Biochemist: The target is NAD(+) kinase from Bacteroidota: MAVKALAQRTYVEDRRTLIHVDANISLFGEVPYALNEFTLLKRDVNSMIKIHTYLNGEFLNTYWADGLIVAPDSQSFVITPVAPHNLNVRPIVVPDDNVISFEIESRGDQVICSLDARREIVHKDVQLAIRKEQFTVNLLRLSENNFLQTLHNKLTWGLDKRN

The starting minibinder is: MVEEITKEELKELIEKYKDRILKVTDNPAVLKSSDPESERIPLLVVKMRDDDGGLIIVRQMPDGTIKAIRAQ

Predicted complex (target, then binder):
Amino acid sequence: MAVKALAQRTYVEDRRTLIHVDANISLFGEVPYALNEFTLLKRDVNSMIKIHTYLNGEFLNTYWADGLIVAPDSQSFVITPVAPHNLNVRPIVVPDDNVISFEIESRGDQVICSLDARREIVHKDVQLAIRKEQFTVNLLRLSENNFLQTLHNKLTWGLDKRN
Amino acid sequence: MVEEITKEELKELIEKYKDRILKVTDNPAVLKSSDPESERIPLLVVKMRDDDGGLIIVRQMPDGTIKAIRAQ
Repeated sequence: MAVKALAQRTYVEDRRTLIHVDANISLFGEVPYALNEFTLLKRDVNSMIKIHTYLNGEFLNTYWADGLIVAPDSQSFVITPVAPHNLNVRPIVVPDDNVISFEIESRGDQVICSLDARREIVHKDVQLAIRKEQFTVNLLRLSENNFLQTLHNKLTWGLDKRN
Repeated sequence: MVEEITKEELKELIEKYKDRILKVTDNPAVLKSSDPESERIPLLVVKMRDDDGGLIIVRQMPDGTIKAIRAQ
């Protein structure tokens, strides 16, 4: 099915923007980018953190919360607090051509950074900047007709890979 | 790239990219404010474009700390 679709050019491209993390330390090795999200989380179970957030160097907001999520969506970044102290705090949507940076206040010395599923423990004084990556990822998907057939086959046959 | 820079390095960056400065925000009043929240307001923000079209943001805080962000 997939090989035949490629030969017949019955596929669609799904172009995805990536989020990139810059830091003053080596972070996430050779893959400092992600499809889904960057997350900053407290490490100390008993206390929240304060995250002073800047947009292109200008002060945006201080989040008092367990953490903060930055996710790409429709040429935007959505900035979402994790379990914020004040329930009136709402997500903020900004254009994805902005650079987002942080200053962290934490009772504990360490915080957790994650980039999609990759997780690193860093000192709270880490300097981070979040931006749109310069490149995109093109996903090749079968045409809608072929996609539904492929998914159907996987749901009836492929769920039992032991066959 | 994110790094702390010196005042001399800031002057060098501004001189190098002076023809490509996109925005300057200057807030000298933060030095005179007794409001604790003013320590979070940058004294100076300079947004510049480098030779490759990338973005350089420099942020100077009231305590004198200067950070440079290079977004390629």

Structural biologist: All structures and binding effects here are model predictions, so experiments could show something different.

Biochemist: What do the binder mutations E39→K and K67→R do? E39 has no steady contact, while K67 forms a salt bridge with target E103 and a hydrogen bond with target Q127.

Structural biologist: Predicted affinity is higher, making this variant the reference. R67 keeps both interactions, and K39 grazes target E105. A positive charge probably suits that acidic neighborhood, though either mutation could be responsible.

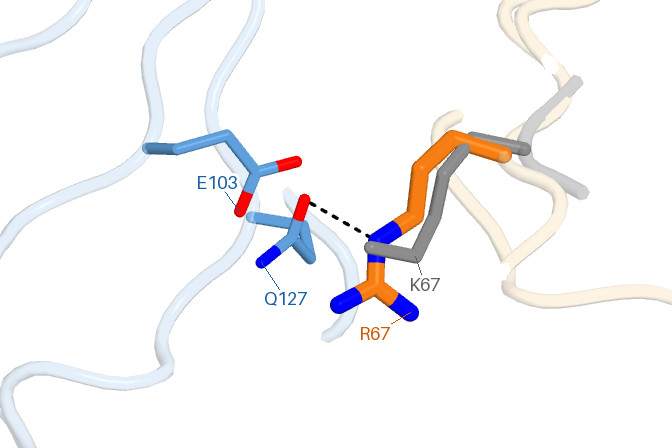
K67→R beside target E103 and Q127, with the old side chain gray, the new one orange and the target's residues blue. The close-ups each come from a single predicted structure, whose polar contacts are dashed; the text counts only contacts that most of the models share.

Biochemist: What about R59→W with I69→M? R59 lies against target Y54 and G57 and pairs with E103, and I69 touches target V99 and A129.

Structural biologist: Predicted affinity is much lower, with no reliable binding pose. Tryptophan cannot form the salt bridge, and flexible methionine may fit the hydrophobic patch less well.

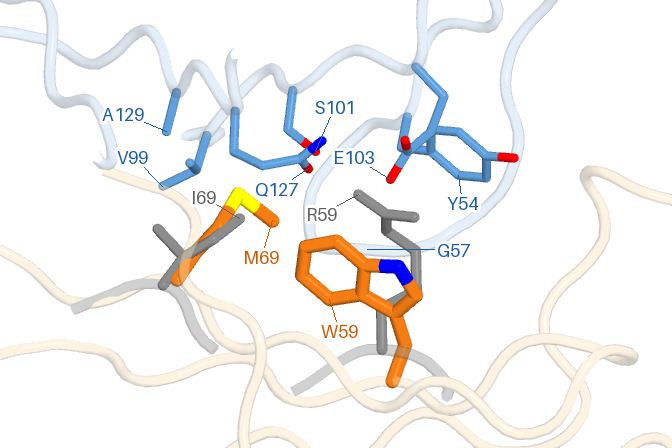
R59→W and I69→M on the reference pose, near target Y54, V99, E103 and A129.

Biochemist: And V45→A with R59→E? V45 rests on target G57 and E58, and R59 pairs with E103.

Structural biologist: This gives much lower predicted affinity and no dependable placement. Glutamate would face a like charge at E103, and alanine offers less packing surface.

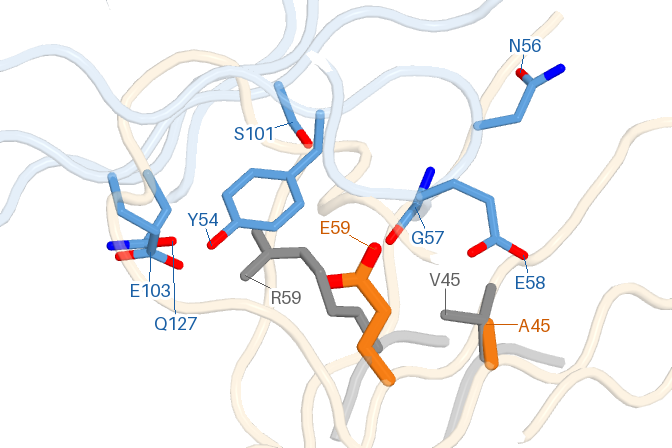
V45→A and R59→E on the reference pose, near target G57, E58 and E103.

Biochemist: I41 touches target F59, and V45 touches target G57 and E58. How do I41→V and V45→F fare?

Structural biologist: Predicted affinity falls far below the reference, and the pose is uncertain. A phenyl ring may be too bulky against the target backbone at G57, although the shorter V41 could contribute.

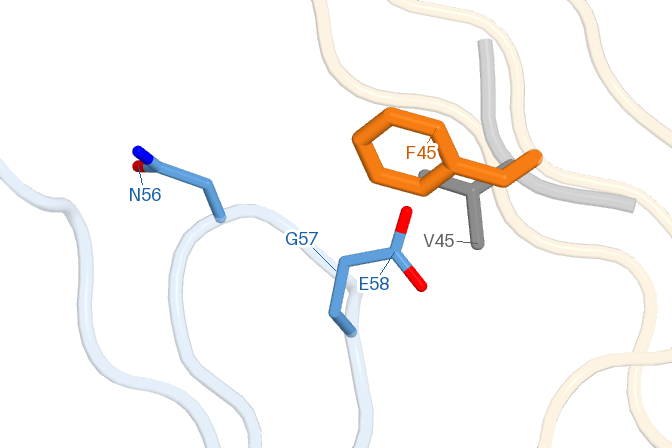
V45→F on the reference pose, near target N56, G57 and E58.

Biochemist: Next come M1→N and R59→Q. M1's backbone hydrogen-bonds to target D22, and R59 has its salt bridge to target E103.

Structural biologist: The complex becomes poorly defined, with much lower predicted affinity. Asparagine could still make a backbone bond, so I suspect the loss of arginine's charge and reach.

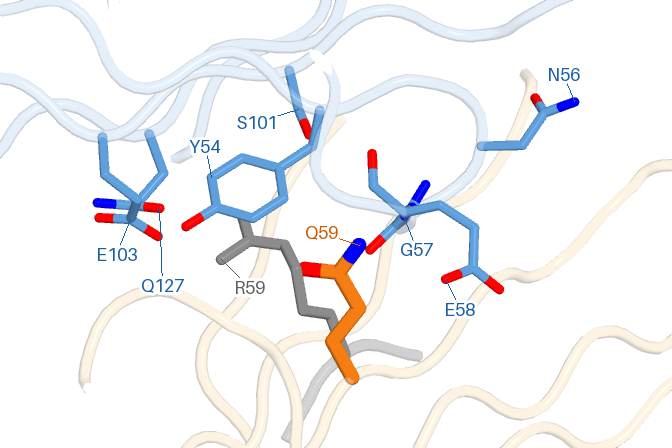
R59→Q on the reference pose, near target Y54, G57 and E103.

Biochemist: What happens with R40→N and I41→K? R40 hydrogen-bonds to target H52 and T62 and, through its backbone, Y54. It also sits near target K50, and both binder residues touch target F59.

Structural biologist: Predicted affinity is higher, and this becomes the reference. N40 keeps the H52 and Y54 bonds but gives up T62 and F59. K41 still lies against F59, presumably using its hydrocarbon stem. Relieving repulsion from K50 may help, but the two effects cannot be separated.

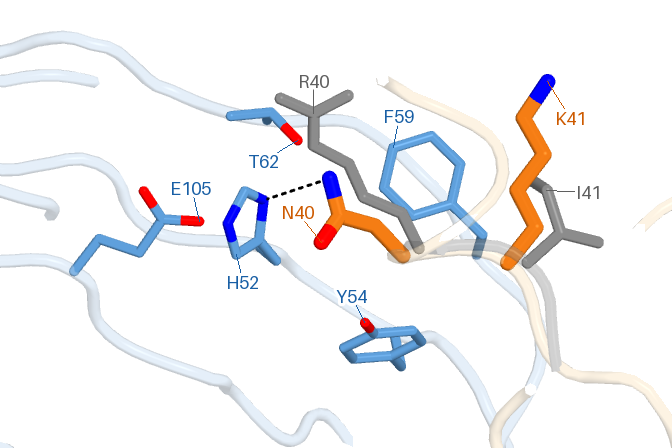
R40→N and I41→K beside target H52, Y54, F59 and T62.

Biochemist: Consider I69→L with A71→G. I69 contacts target V99 and A129, while A71 only brushes target V99 and R131.

Structural biologist: Much lower predicted affinity, without a credible pose. Both sit in a binder strand, and leucine and glycine favor strands less than the residues they replace, so its shape may suffer.

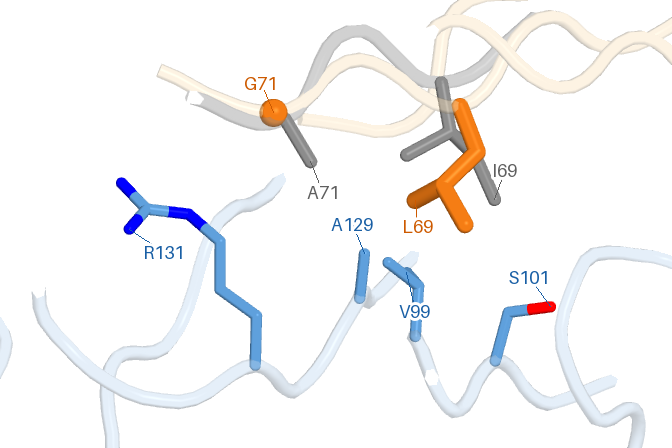
I69→L and A71→G on the reference pose, near target V99, A129 and R131.

Biochemist: How about K23→R and P42→K? K23 forms a salt bridge with target E58, and P42 sits against target Y54.

Structural biologist: Here predicted affinity is far lower, and the placement is unresolved. Arginine preserves the charge, so the likelier cause is losing proline, which stiffens the loop and offers its ring to the tyrosine.

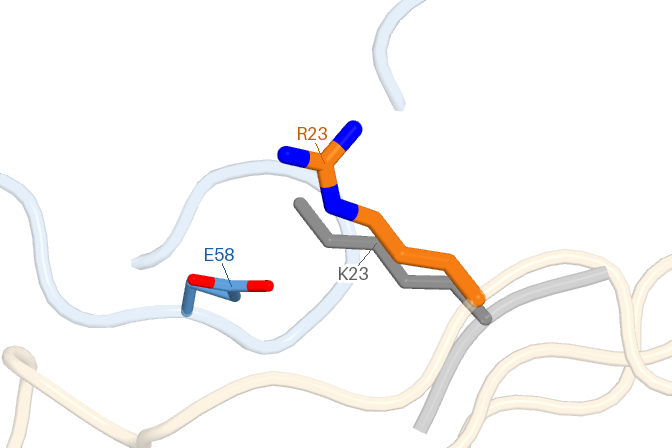
K23→R on the reference pose, near target E58.

Biochemist: I57 contacts target N56 and V99, and R59 reaches target E103. What follows from I57→E with R59→K?

Structural biologist: Predicted affinity is much lower, with no trustworthy pose. Glutamate puts a charge beside hydrophobic V99. Lysine stays positive but lacks arginine's flat, hydrogen-bonding head, so either change could hurt.

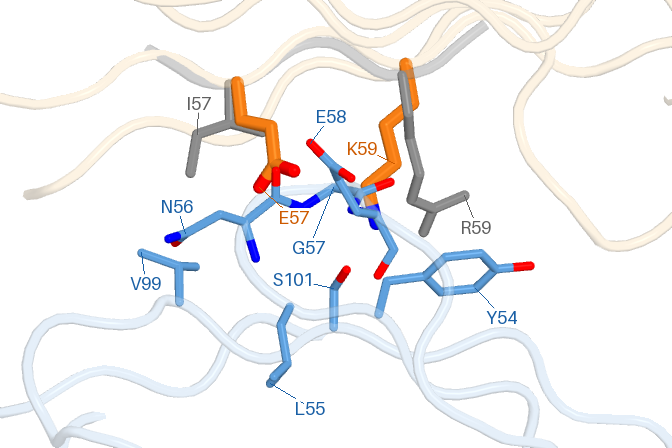
I57→E and R59→K on the reference pose, near target Y54, N56 and V99.

Biochemist: And E4→T with Q72→N? E4 has no lasting contact, and Q72 makes a backbone hydrogen bond to target Q134.

Structural biologist: The variant has higher predicted affinity and takes over as the reference. T4 makes no steady contact either, and N72 loses the bond, only skimming target R131 and Q134. Binder R59 gains a hydrogen bond to target S101, which may help, but the mutated residues' own contacts don't explain the gain.

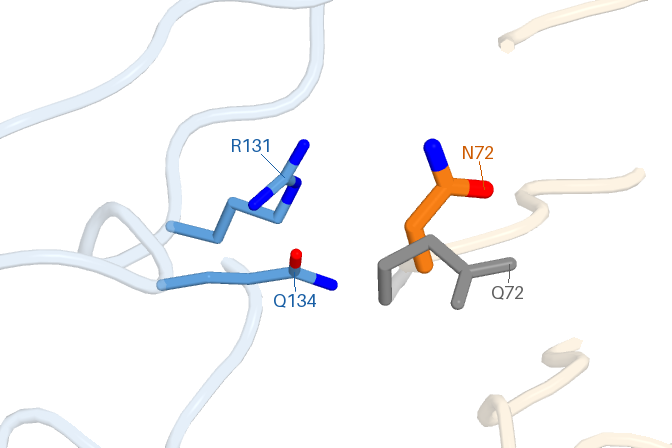
Q72→N beside target R131 and Q134.

Biochemist: What of V45→F paired with A71→S? V45 lies on target G57 and E58, and A71 lightly touches target V99 and R131.

Structural biologist: No convincing pose emerges, and predicted affinity is far lower. F45 has now accompanied a large loss with different partners, which suggests crowding without clearing S71.

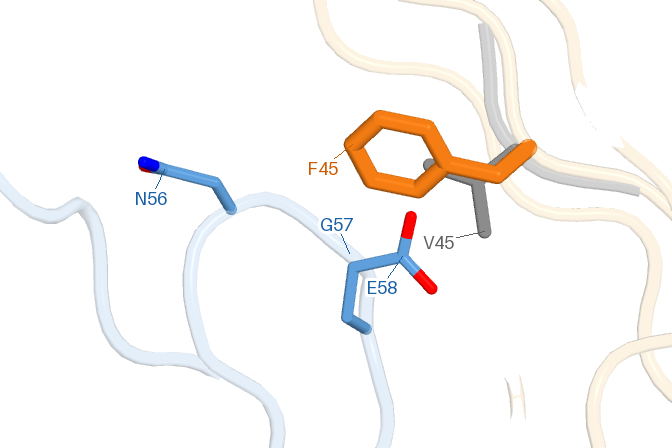
V45→F on the reference pose, near target N56, G57 and E58.

Biochemist: Take R59→Q with A71→Y. R59 now bonds to target S101 as well as E103, and A71 sits at the edge of target V99 and R131.

Structural biologist: Predicted affinity is again much lower, and the binder's position is unclear. Glutamine cannot keep the salt bridge, and tyrosine may be too large for alanine's place.

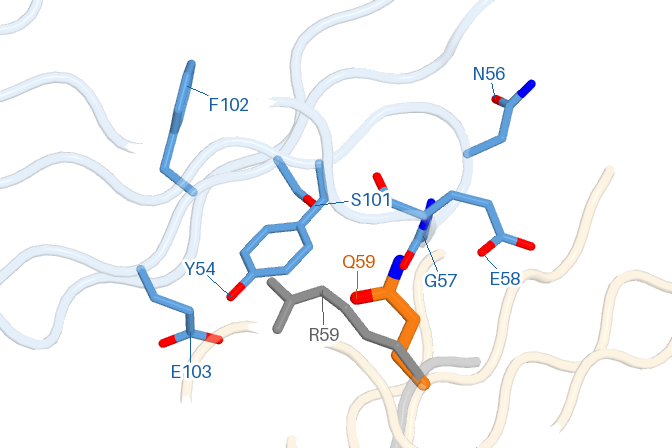
R59→Q on the reference pose, near target Y54, S101 and E103.

Biochemist: Both R59 and R67 pair with target E103, and R67 also bonds to target Q127. What do R59→A and R67→S give?

Structural biologist: Far lower predicted affinity, with no settled pose. These short, neutral side chains probably leave E103 without a charged partner and remove packing against target Y54 and Q127.

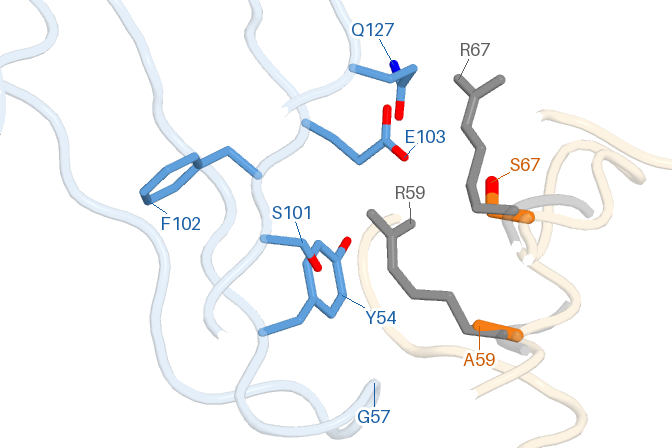
R59→A and R67→S on the reference pose, near target Y54, E103 and Q127.

Biochemist: How do V2→T and N72→R compare? V2 nestles against target D22, A23, Q127 and A129, while N72 skims target R131 and Q134.

Structural biologist: Predicted affinity is lower, so the reference stays. T2 hydrogen-bonds to the backbone of target N24 and Q127 and still touches Q127 and A129, but no longer packs against D22 and A23. R72 remains peripheral. Binder E3 and T4 gain bonds to Q127, while R67 loses its bond there and R59 loses S101. The new polar contacts apparently don't repay those losses.

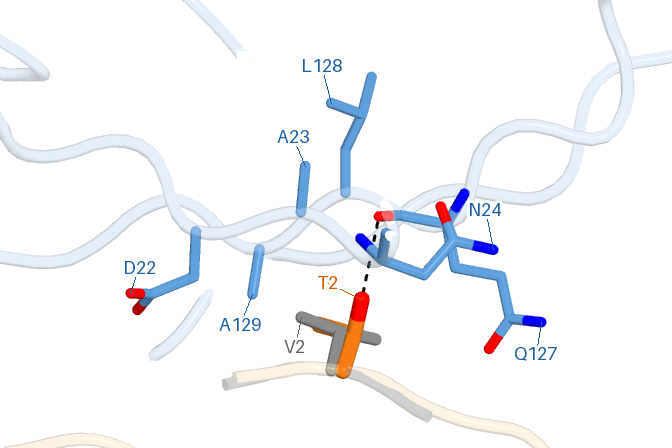
V2→T beside target D22, A23, N24, Q127 and A129.

Biochemist: What about V45→I with R59→E? V45 contacts target G57 and E58, and R59 engages target Y54, S101 and E103.

Structural biologist: Predicted affinity is much lower, and no pose is dependable. Repulsion from E103 is the simplest explanation, so this says little about the modest enlargement to isoleucine.

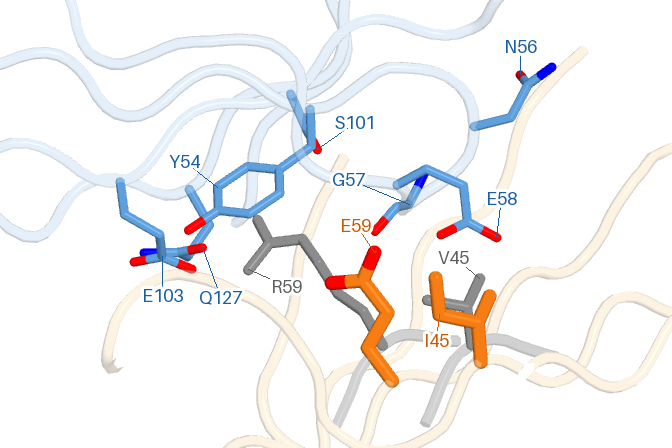
V45→I and R59→E on the reference pose, near target G57, E58 and E103.

Biochemist: And V45→R with R67→Y? V45 sits on target G57 and E58, and R67 bonds to target E103 and Q127.

Structural biologist: The pose becomes doubtful and predicted affinity much lower. Arginine might seem suited to E58, but this spot may need valine's compact shape. Tyrosine also removes a positive charge beside E103.

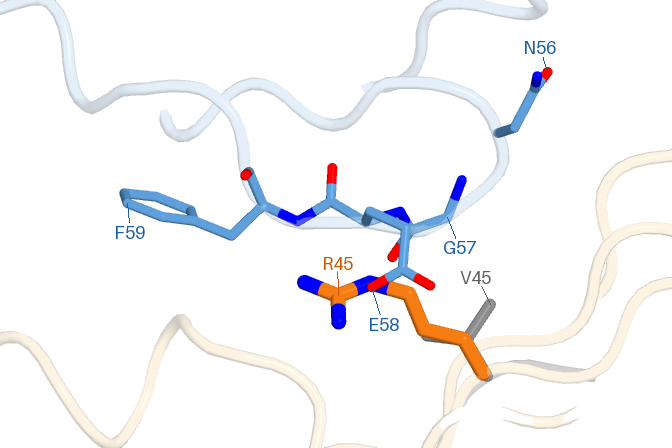
V45→R on the reference pose, near target G57, E58 and F59.

Biochemist: N40 hydrogen-bonds to target H52 and, by its backbone, Y54, which P42 also touches. What do N40→S and P42→I do?

Structural biologist: They leave predicted affinity far lower, with no reliable placement. Serine may be too short to reach H52, and isoleucine, like lysine earlier, lacks proline's constraint on the loop.

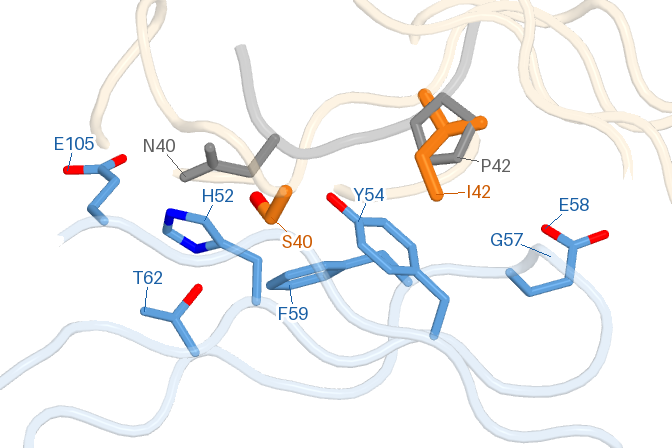
N40→S and P42→I on the reference pose, near target H52, Y54 and F59.

Biochemist: Which design is best overall?

Structural biologist: The one carrying E4→T, E39→K, R40→N, I41→K, K67→R and Q72→N. Its predicted affinity is much higher than the start's, and its interface is confidently modelled, with K39 now forming a salt bridge to target E105.

Its sequence is: MVETITKEELKELIEKYKDRILKVTDNPAVLKSSDPESKNKPLLVVKMRDDDGGLIIVRQMPDGTIRAIRAN

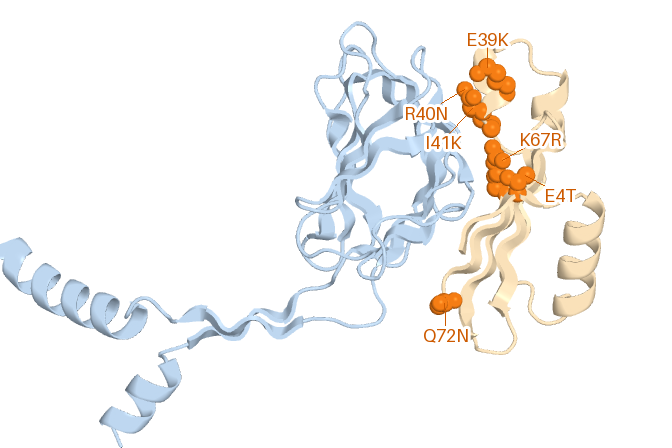
The final complex, with the target pale blue, the binder pale orange and side chains that differ from the start as orange spheres.

Biochemist: So what does this target want from a binder?

Structural biologist: The predictions favor positive side chains facing target E103 and E105: arginine at binder positions 59 and 67, and lysine at 39. R59 looks central, since every variant replacing it has much lower predicted affinity, although each carries another mutation too.

They also favor compact nonpolar packing: binder V45 on target G57 and E58, I57 and I69 around target V99, and V2 by target A23 and A129. Binder P42 and M61 cover target Y54, and K41 lies on target F59. Neutral polar residues fit at binder 40, bonding to target H52, and 25, bonding to target E58.

The predictions argue against acidic or neutral replacements facing E103, resizing V45, adding polarity at the hydrophobic contacts and removing the loop's proline. Because the mutations come in pairs, each single-position preference remains an inference.